Engineer: The target is a STAS/SEC14 domain-containing protein from Polyangiaceae.

Target sequence: MEIVYDQPAVVMGWRPPVLVVWWKQSPTLPVVLQVNERGAKIMQGHPGGTIFIVLTSADHGAPERAAANALGQQARALEKHILAHAFIIEGQGLKAGAIRATVKTLHSLTRVIFPWIIAATPEEGILWVARKAKFLSEEEALVILADVKDMKAKAAKG

Starting minibinder: SEKMIYKLFKKLLKKIKKAPPEEIDDLMDGVEILIEASDAKGNAKKQAKILKKAYKKYKDYPEMKSFLKAAKKVIKELEKEGKKQKKSGGKN

Here is the predicted structure of the unmutated complex.
């Protein structure tokens, strides 16, 4: 997986047709605007569509409301370029479940046409792309899982 | 106590799902208060104090009557729990 953006708060990785955005910290508006600009260039430059994977942690809490709004606006703006979206929010317990339920509720209000999931683990989210949404083979999904593990291991030294 | 706060959370999310777009930010303020209360796990007195902020915020909203009734019950239970913690565990 090619690392196309690497910052203290976020890492973006690209293995066509899969774009991975890993939030290491709670998203803020300035960083979201940078991620959105770079993501738009990648998605618009890749005819045939993109699988959009976002990875974050419930331990980051809720993002800034302006940042959350900008992420939602971008998803709708790029709706035609997205084949499937996996939103992975890691964390255990009822707090993490509440955060995932909040995101699911807000995401359902966008009424985007692409299939999506709110998942608790990279395995759940990425394998859903293969098994339910059927935009990856299971073998391709396992490669993306390995890429995500490598990305997290490499960037954890920040 | 986590289950009680989560139940409030689900009630608030139901309101958000049906709300006009201009009302979502106001309801998200309540979500943030509930997350803050969840972060205070282990300190029932503090959790009750935080939840009183949500009660106060929505007390004059007719459409929030069900949420307010549930929040009042949870606040009361946390205050009871807080008295037990103070009696057995000290002042922290």
């Amino acid at each position: 997986m090619e690392i196309v953006y690497d910052q203290p708060a976020v890492v973006m990785g690209w293995r066509p047709p899969v774009l991975v955005v890993w939030w290491k910290q709670s998203p803020t508006l300035p960083v979201v605007l940078q991620v959105n600009e770079r993501g738009a260039k990648i998605m618009q430059g890749h005819p045939g569509g993109t699988i959009f994977i976002v990875l974050t942690s419930a331990d980051h809490g809720a993002p800034e409301r302006a940042a959350a709004n900008a992420l939602g606006q971008q998803a709708r703006a790029l709706e035609k370029h997205i084949l499937a979206h996996a939103f992975i929010i890691e964390g255990q317990g009822l707090k993490a479940g509440a955060i995932r339920a909040t995101v699911k509720t807000l995401h359902s209000l966008t009424r985007v046409i692409f299939p999506w999931i709110i998942a608790a683990t990279p395995e759940e989210g990425i394998l859903w792309v293969a098994r339910k949404a059927k935009f990856l083979s299971e073998e391709e999904a396992l490669v993306i899982l390995a890429d995500v593990k490598d990305m997290k291991a490499k960037a954890a030294k920040g | 106590s986590e289950k009680m706060i989560y139940k409030l959370f689900k009630k608030l999310l139901k309101k958000i799902k049906k709300a006009p777009p201009e009302e979502i930010d106001d309801l998200m303020d309540g979500v943030e208060i509930l997350i803050e209360a969840s972060d205070a796990k282990g300190n029932a007195k503090k959790q009750a104090k935080i939840l009183k902020k949500a009660y106060k915020k929505y007390k004059d909203y007719p459409e929030m009557k069900s949420f307010l009734k549930a929040a009042k019950k949870v606040i009361k239970e946390l205050e009871k729990e807080g008295k037990k913690q103070k009696k057995s565990g000290g002042k922290n």

Analyst: All structures and outcomes here are computed rather than measured, with changes in binding reflecting how a structure prediction model rates each variant's interface.

Engineer: The first candidate is p.Leu13Lys, in the binder's first helix. How does it fare?

Analyst: It is expected to be a much weaker binder. Leu13 rests against the target's Ala101 and Thr102, and with lysine the model cannot place the binder reliably. Burying a charge against this largely nonpolar patch is probably costly.

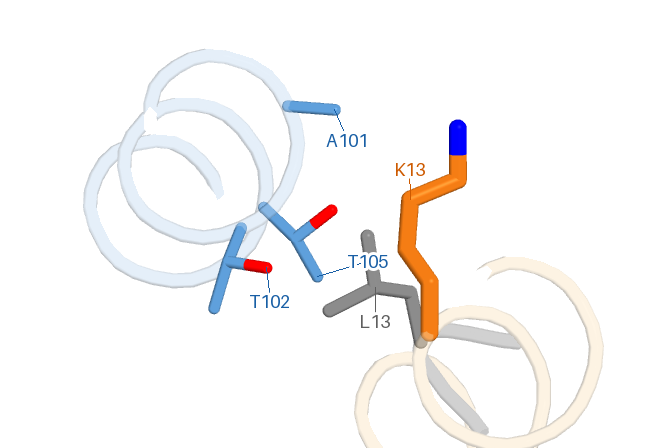
p.Leu13Lys beside the target's Ala101, Thr102 and Thr105, with the old side chain gray, the new one orange and target residues blue. In every panel, a dashed line is a polar contact in that particular model; the description keeps to bonds found in a majority of the models.

Engineer: What about p.Glu2Met with p.Lys17Arg, in the same helix?

Analyst: The prediction is essentially level with the start. Glu2 only grazes the target's Leu94, while methionine settles against it. Lys17 skims the target's Thr105 and Leu109, while arginine lies against Thr105 and hydrogen-bonds to it. These closer contacts bring no clear gain, so neither mutation is kept.

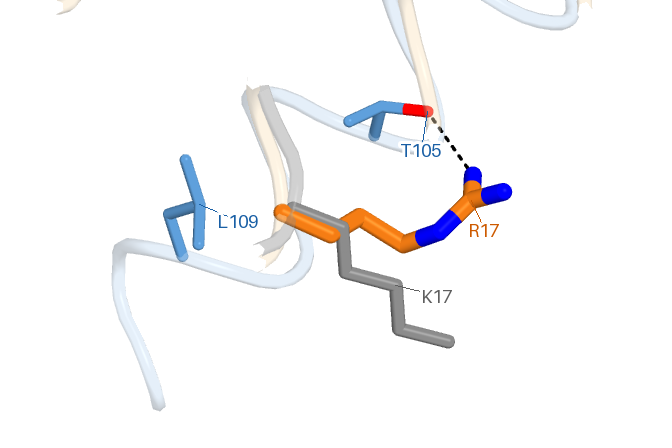
p.Lys17Arg near the target's Thr105 and Leu109.

Engineer: And p.Leu13Glu together with p.Val31Glu, in the second helix?

Analyst: That candidate comes out far behind in the prediction, with no dependable binding arrangement. Leu13 meets the target's Ala101 and Thr102, and Val31 brushes Thr102. Two carboxylates there could repel each other and be cut off from water, though their effects can't be separated.

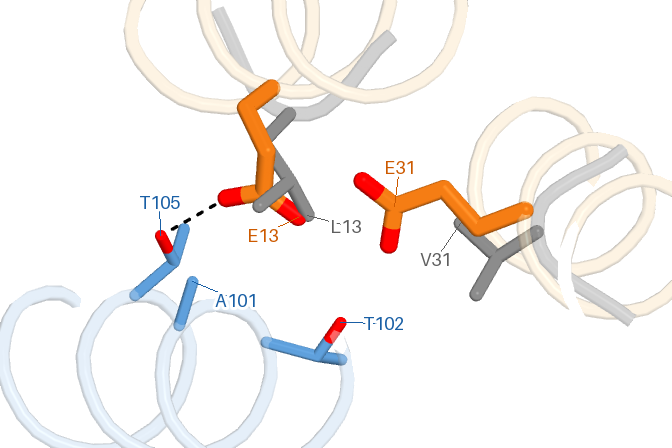
p.Leu13Glu and p.Val31Glu with the target's Ala101, Thr102 and Thr105.

Engineer: How do p.Asp29Asn and p.Ile35Pro do, both in the second helix?

Analyst: Much weaker binding is expected, and the binder's placement becomes uncertain. Asp29 forms a salt bridge with the target's Arg65, which neutral asparagine cannot. Ile35 lightly touches the target's Ala62, Lys95 and Ile99, and proline tends to disrupt a helix. Either could be responsible.

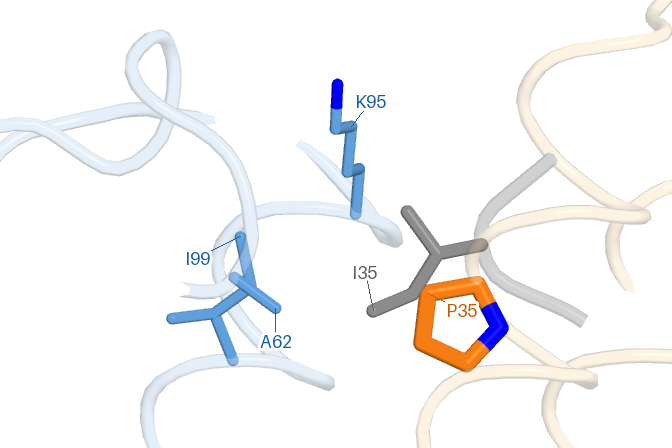
p.Ile35Pro near the target's Ala62, Lys95 and Ile99.

Engineer: What happens with p.Leu13Phe?

Analyst: It comes out behind the start in the prediction. Leucine's fit against the target's Ala101 and Thr102 gives way to an unresolved docking position. Phenylalanine is also hydrophobic, so this site seems to care about size and shape too.

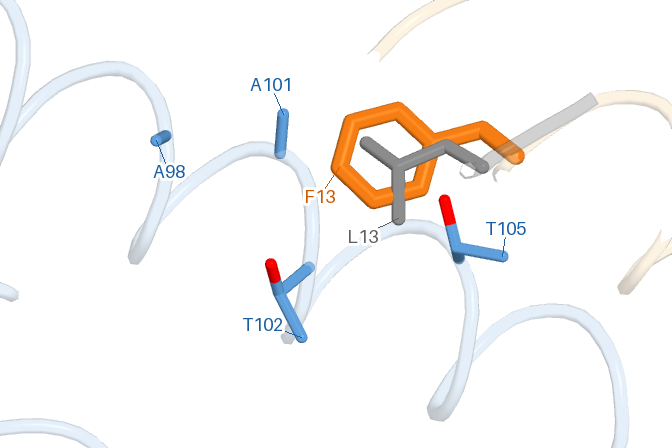
p.Leu13Phe with the target's Ala98, Ala101, Thr102 and Thr105.

Engineer: And p.Glu32Gln, in the second helix?

Analyst: Predicted binding is about unchanged, and the mutation is not kept. Glu32 forms a salt bridge with the target's Arg65, whereas glutamine just brushes Ala62. That bridge appears dispensable, perhaps because the binder's Asp29 can still pair with Arg65.

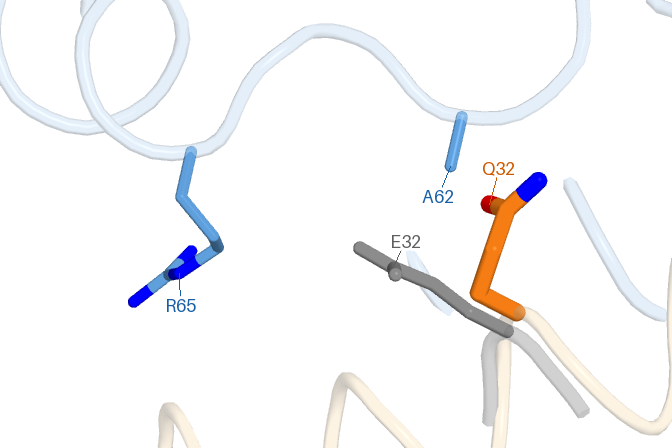
p.Glu32Gln beside the target's Ala62 and Arg65.

Engineer: Next comes p.Ile35Leu, with p.Lys41Glu in the loop after the second helix.

Analyst: This is expected to be a much stronger binder, and it becomes the best design so far. Where Ile35 only skims the target's Ala62, Lys95 and Ile99, leucine nestles against Lys95 and Ile99. Branching farther from the backbone may improve its fit. Neither residue at binder position 41 makes a lasting target contact, but the charge reversal could still matter, so the credit belongs to the pair.

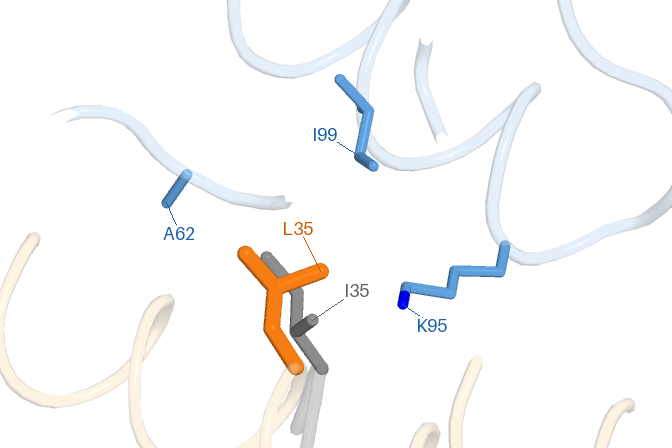
p.Ile35Leu with the target's Ala62, Lys95 and Ile99.

Engineer: On that design, what do p.Ile24Leu and p.Asp25Arg do, early in the second helix?

Analyst: They fall far behind in the prediction, leaving no trustworthy model of the complex. Ile24 grazes the target's Leu106 and Leu109, and Asp25 has a backbone hydrogen bond with the target's Arg65. Putting one arginine near another plausibly causes repulsion, although the leucine may contribute.

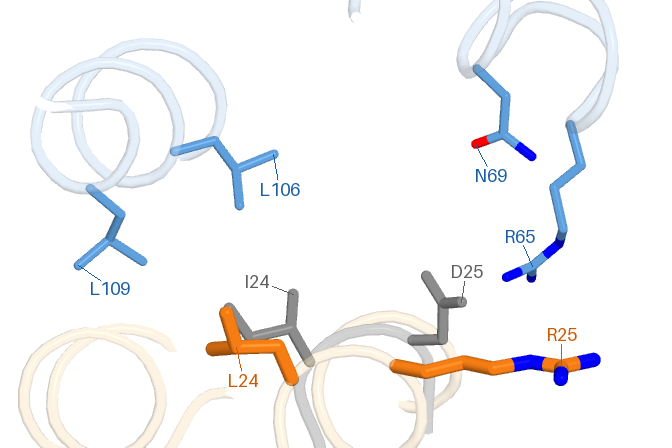
p.Asp25Arg and p.Ile24Leu with the target's Arg65, Asn69, Leu106 and Leu109.

Engineer: How about p.Ile16Glu, in the first helix?

Analyst: A much weaker binder is expected. Both side chains lie against the target's Thr105. The binder's Ile24 and Met28 gain contacts with the target's Leu109 and Arg65 respectively, while its Ser38 loses the target's Lys95. Those shifts don't readily explain the drop, but a carboxylate near the target's leucines may be unfavorable.

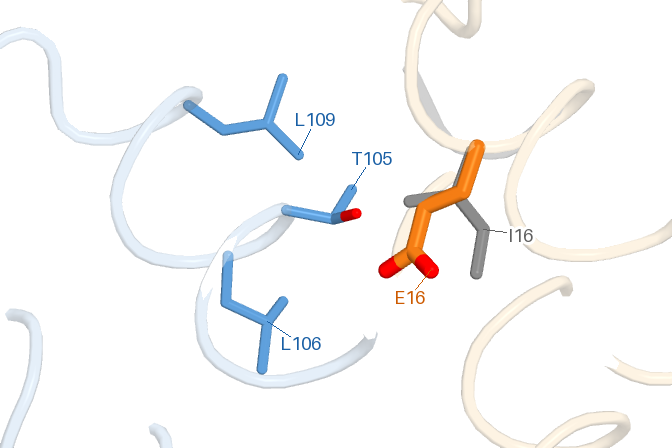
p.Ile16Glu beside the target's Thr105, Leu106 and Leu109.

Engineer: What of p.Tyr6Ile in the first helix, with p.Ser38Glu in the second?

Analyst: The pair trails the best design so far by a wide margin in the prediction. Tyr6 covers the target's Leu94 and Ala98, but isoleucine reaches only Leu94. Glu38 touches the target's Lys95, as serine does, without forming a salt bridge. Lost coverage or an unpaired charge could each explain it.

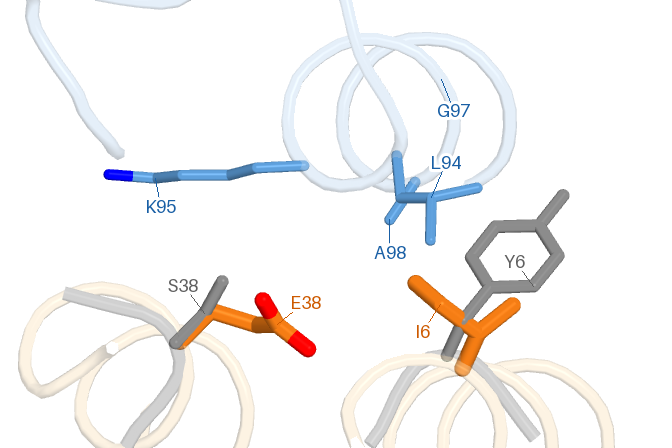
p.Tyr6Ile and p.Ser38Glu with the target's Leu94, Lys95, Gly97 and Ala98.

Engineer: And p.Tyr6Met with p.Ser38Ala?

Analyst: This candidate comes out ahead in the prediction and is now the best design so far. Met6 retains tyrosine's contacts with the target's Leu94 and Ala98 and adds Gly97. Ala38 retains the target's Lys95 and adds Leu94. The binder's Ile5, Leu13 and Leu35 also gain the target's Leu94, Thr105 and Ala98, respectively. A flexible chain and a small methyl group may together let the helices seat more snugly.

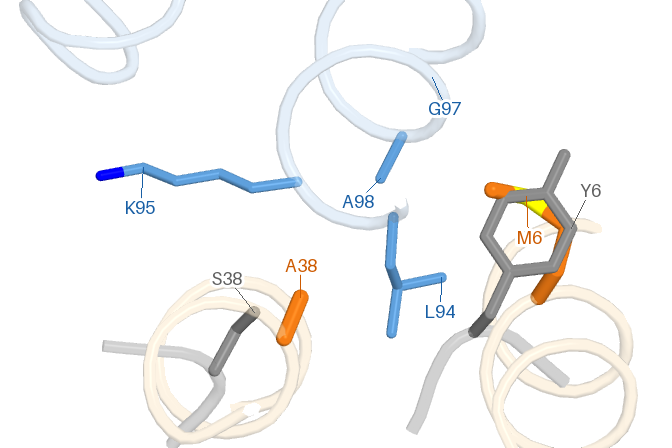
p.Tyr6Met and p.Ser38Ala with the target's Leu94, Lys95, Gly97 and Ala98.

Engineer: What does p.Asp39Glu do, late in the second helix?

Analyst: It makes no real difference to predicted binding, so aspartate stays. Both acids lie against the target's Lys95 and form a salt bridge with it. The flexible lysine presumably accommodates either length.

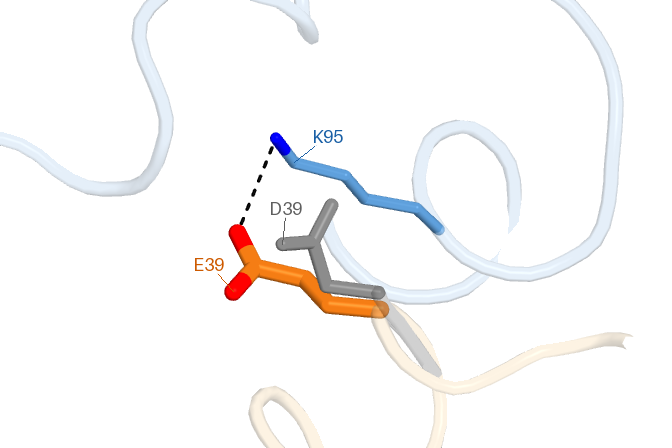
p.Asp39Glu beside the target's Lys95.

Engineer: And p.Ala38Gly?

Analyst: That is expected to bind much more weakly. Ala38 fits against the target's Leu94 and Lys95, while glycine keeps only a faint touch on Leu94. Removing the methyl probably leaves a gap, and glycine may also loosen the helix.

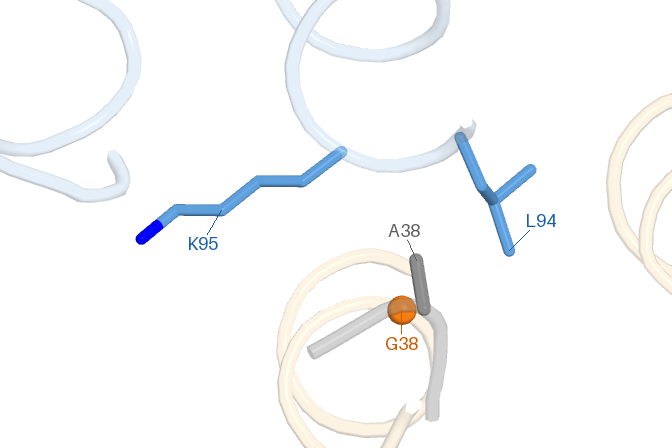
p.Ala38Gly beside the target's Leu94 and Lys95.

Engineer: How does p.Leu13Ile fare with p.Ile16Leu?

Analyst: The prediction puts it far behind. Ile13 keeps the target's Thr102 and Thr105 but loses Ala101. Leu16 presses against the target's Thr105 and Leu106, where isoleucine only skims Thr105 and Leu109. The binder's Ile5 also loses the target's Leu94. Composition is unchanged, so branching likely matters, though neither mutation is isolated.

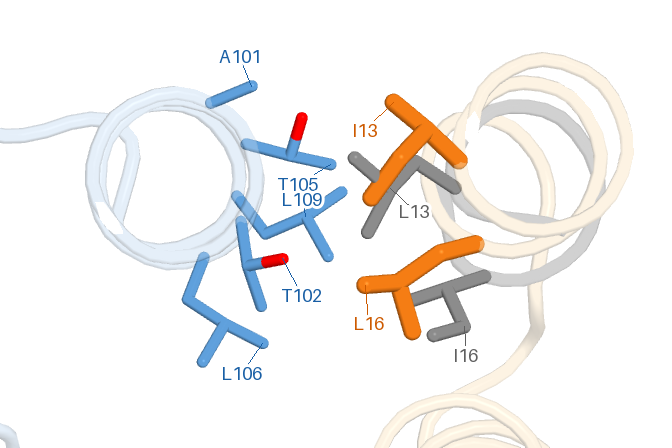
p.Leu13Ile and p.Ile16Leu with the target's Ala101, Thr102, Thr105, Leu106 and Leu109.

Engineer: What about p.Leu13Tyr with p.Leu35Ser?

Analyst: Expected binding is much weaker. Position 13 moves from the target's Ala101, Thr102 and Thr105 to Lys104, Thr105 and Ser108. Ser35 trades leucine's contact with the target's Ala98 for a hydrogen bond to Thr102. The binder's Phe9, Ile16 and Ile24 gain contacts, but its Asp25 loses both a hydrogen bond and a salt bridge with the target's Arg65, and its Ala38 leaves Lys95. Added bulk at one site and lost bulk at the other seem to shift the whole binder.

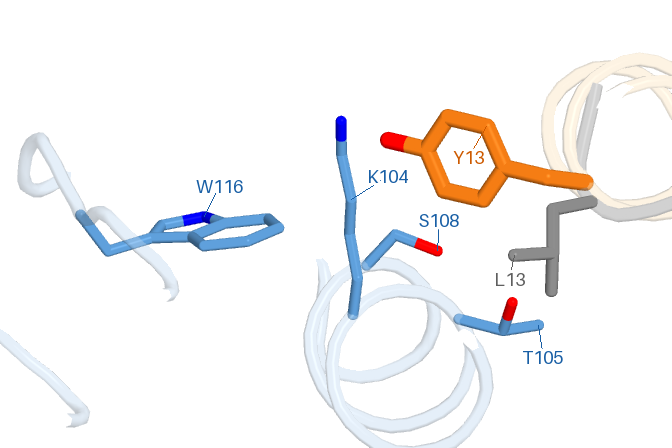
p.Leu13Tyr, with the old binder overlaid on the new pose, near the target's Lys104, Thr105, Ser108 and Trp116.

Engineer: And p.Asp39Tyr?

Analyst: It is expected to be a stronger binder and takes over as the best design so far. Tyrosine gives up the salt bridge with the target's Lys95, but lies against Gly61, Lys95 and Ile99 and hydrogen-bonds to the backbone of Ala58. The binder's Ala38 loses its Lys95 contact. A broad ring with a polar tip apparently offers more here than the charge pair.

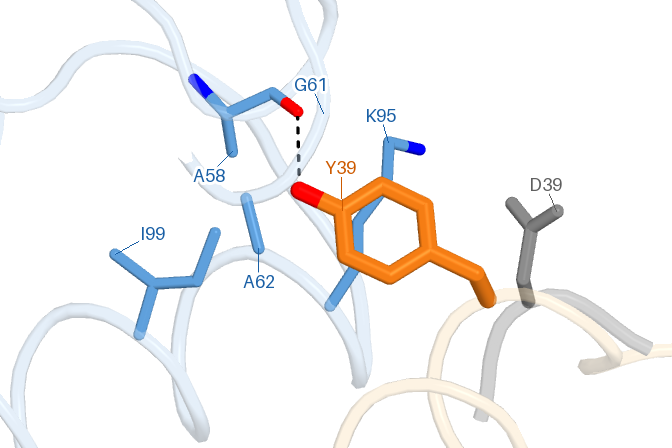
p.Asp39Tyr with the target's Ala58, Gly61, Ala62, Lys95 and Ile99.

Engineer: What happens with p.Leu35Phe and p.Ala38Leu?

Analyst: They come out behind in the prediction. Phe35 keeps the target's Ala98 and Ile99 and adds Thr102, while position 38 switches from Leu94 to Lys95. The binder's Ile16 gains the target's Thr105, and its Glu41 forms a salt bridge with Lys95. However, the binder's Glu2 and Ile5 lose the target's Leu94, and its Met6 loses Gly97. The extra bulk may pry the start of the first helix away.

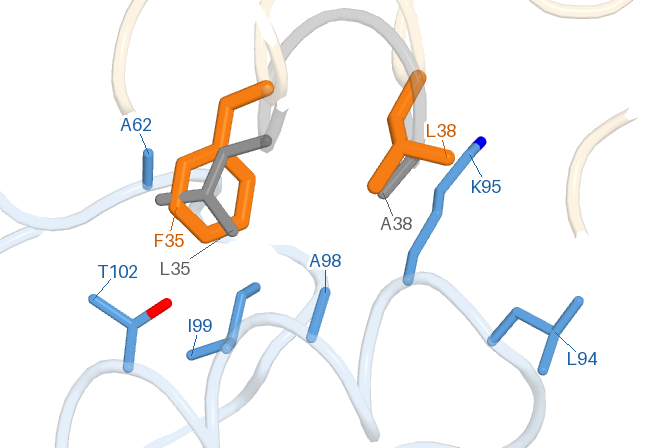
p.Leu35Phe and p.Ala38Leu with the target's Ala62, Leu94, Lys95, Ala98, Ile99 and Thr102.

Engineer: Which design is best overall?

Analyst: The one carrying p.Tyr6Met, p.Ile35Leu, p.Ser38Ala, p.Asp39Tyr and p.Lys41Glu. It comes out far ahead of the start in the prediction, with a confidently modelled interface.

Final sequence: SEKMIMKLFKKLLKKIKKAPPEEIDDLMDGVEILLEAAYAEGNAKKQAKILKKAYKKYKDYPEMKSFLKAAKKVIKELEKEGKKQKKSGGKN

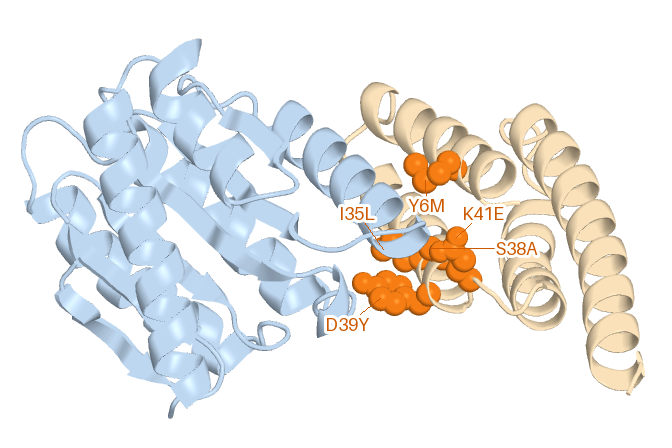
The final complex, with the target pale blue, the binder pale orange and side chains that differ from the start as orange spheres.

Engineer: So what does this target want from a binder?

Analyst: The predictions favor closely fitted nonpolar side chains along the target helix running from Leu94 to Leu109. On the binder's first helix, that means flexible Met6 over the target's Leu94, Gly97 and Ala98, Phe9 against Ala98, and Leu13 against Ala101, Thr102 and Thr105. Every candidate replacing Leu13 falls behind, as does each replacing Ile16.

On the second helix, they favor Met28 against the target's Leu106, medium-sized Leu35 against Ala98 and Ile99, small Ala38 beside Leu94, and aromatic Tyr39 reaching the backbone of Ala58. The binder's Asp25, Asp29 and Glu32 pair with the target's Arg65, though Glu32 can be neutralized with little predicted effect. The binder's Glu41 ends up hydrogen-bonded to the backbone of the target's Leu94, but its own contribution is unknown.

The predictions argue against lysine or phenylalanine at binder position 13, glutamate at 16 and glycine at 38. With less certainty, since these come from paired mutations, they also disfavor arginine at 25, proline or serine at 35, and extra bulk at 35 and 38.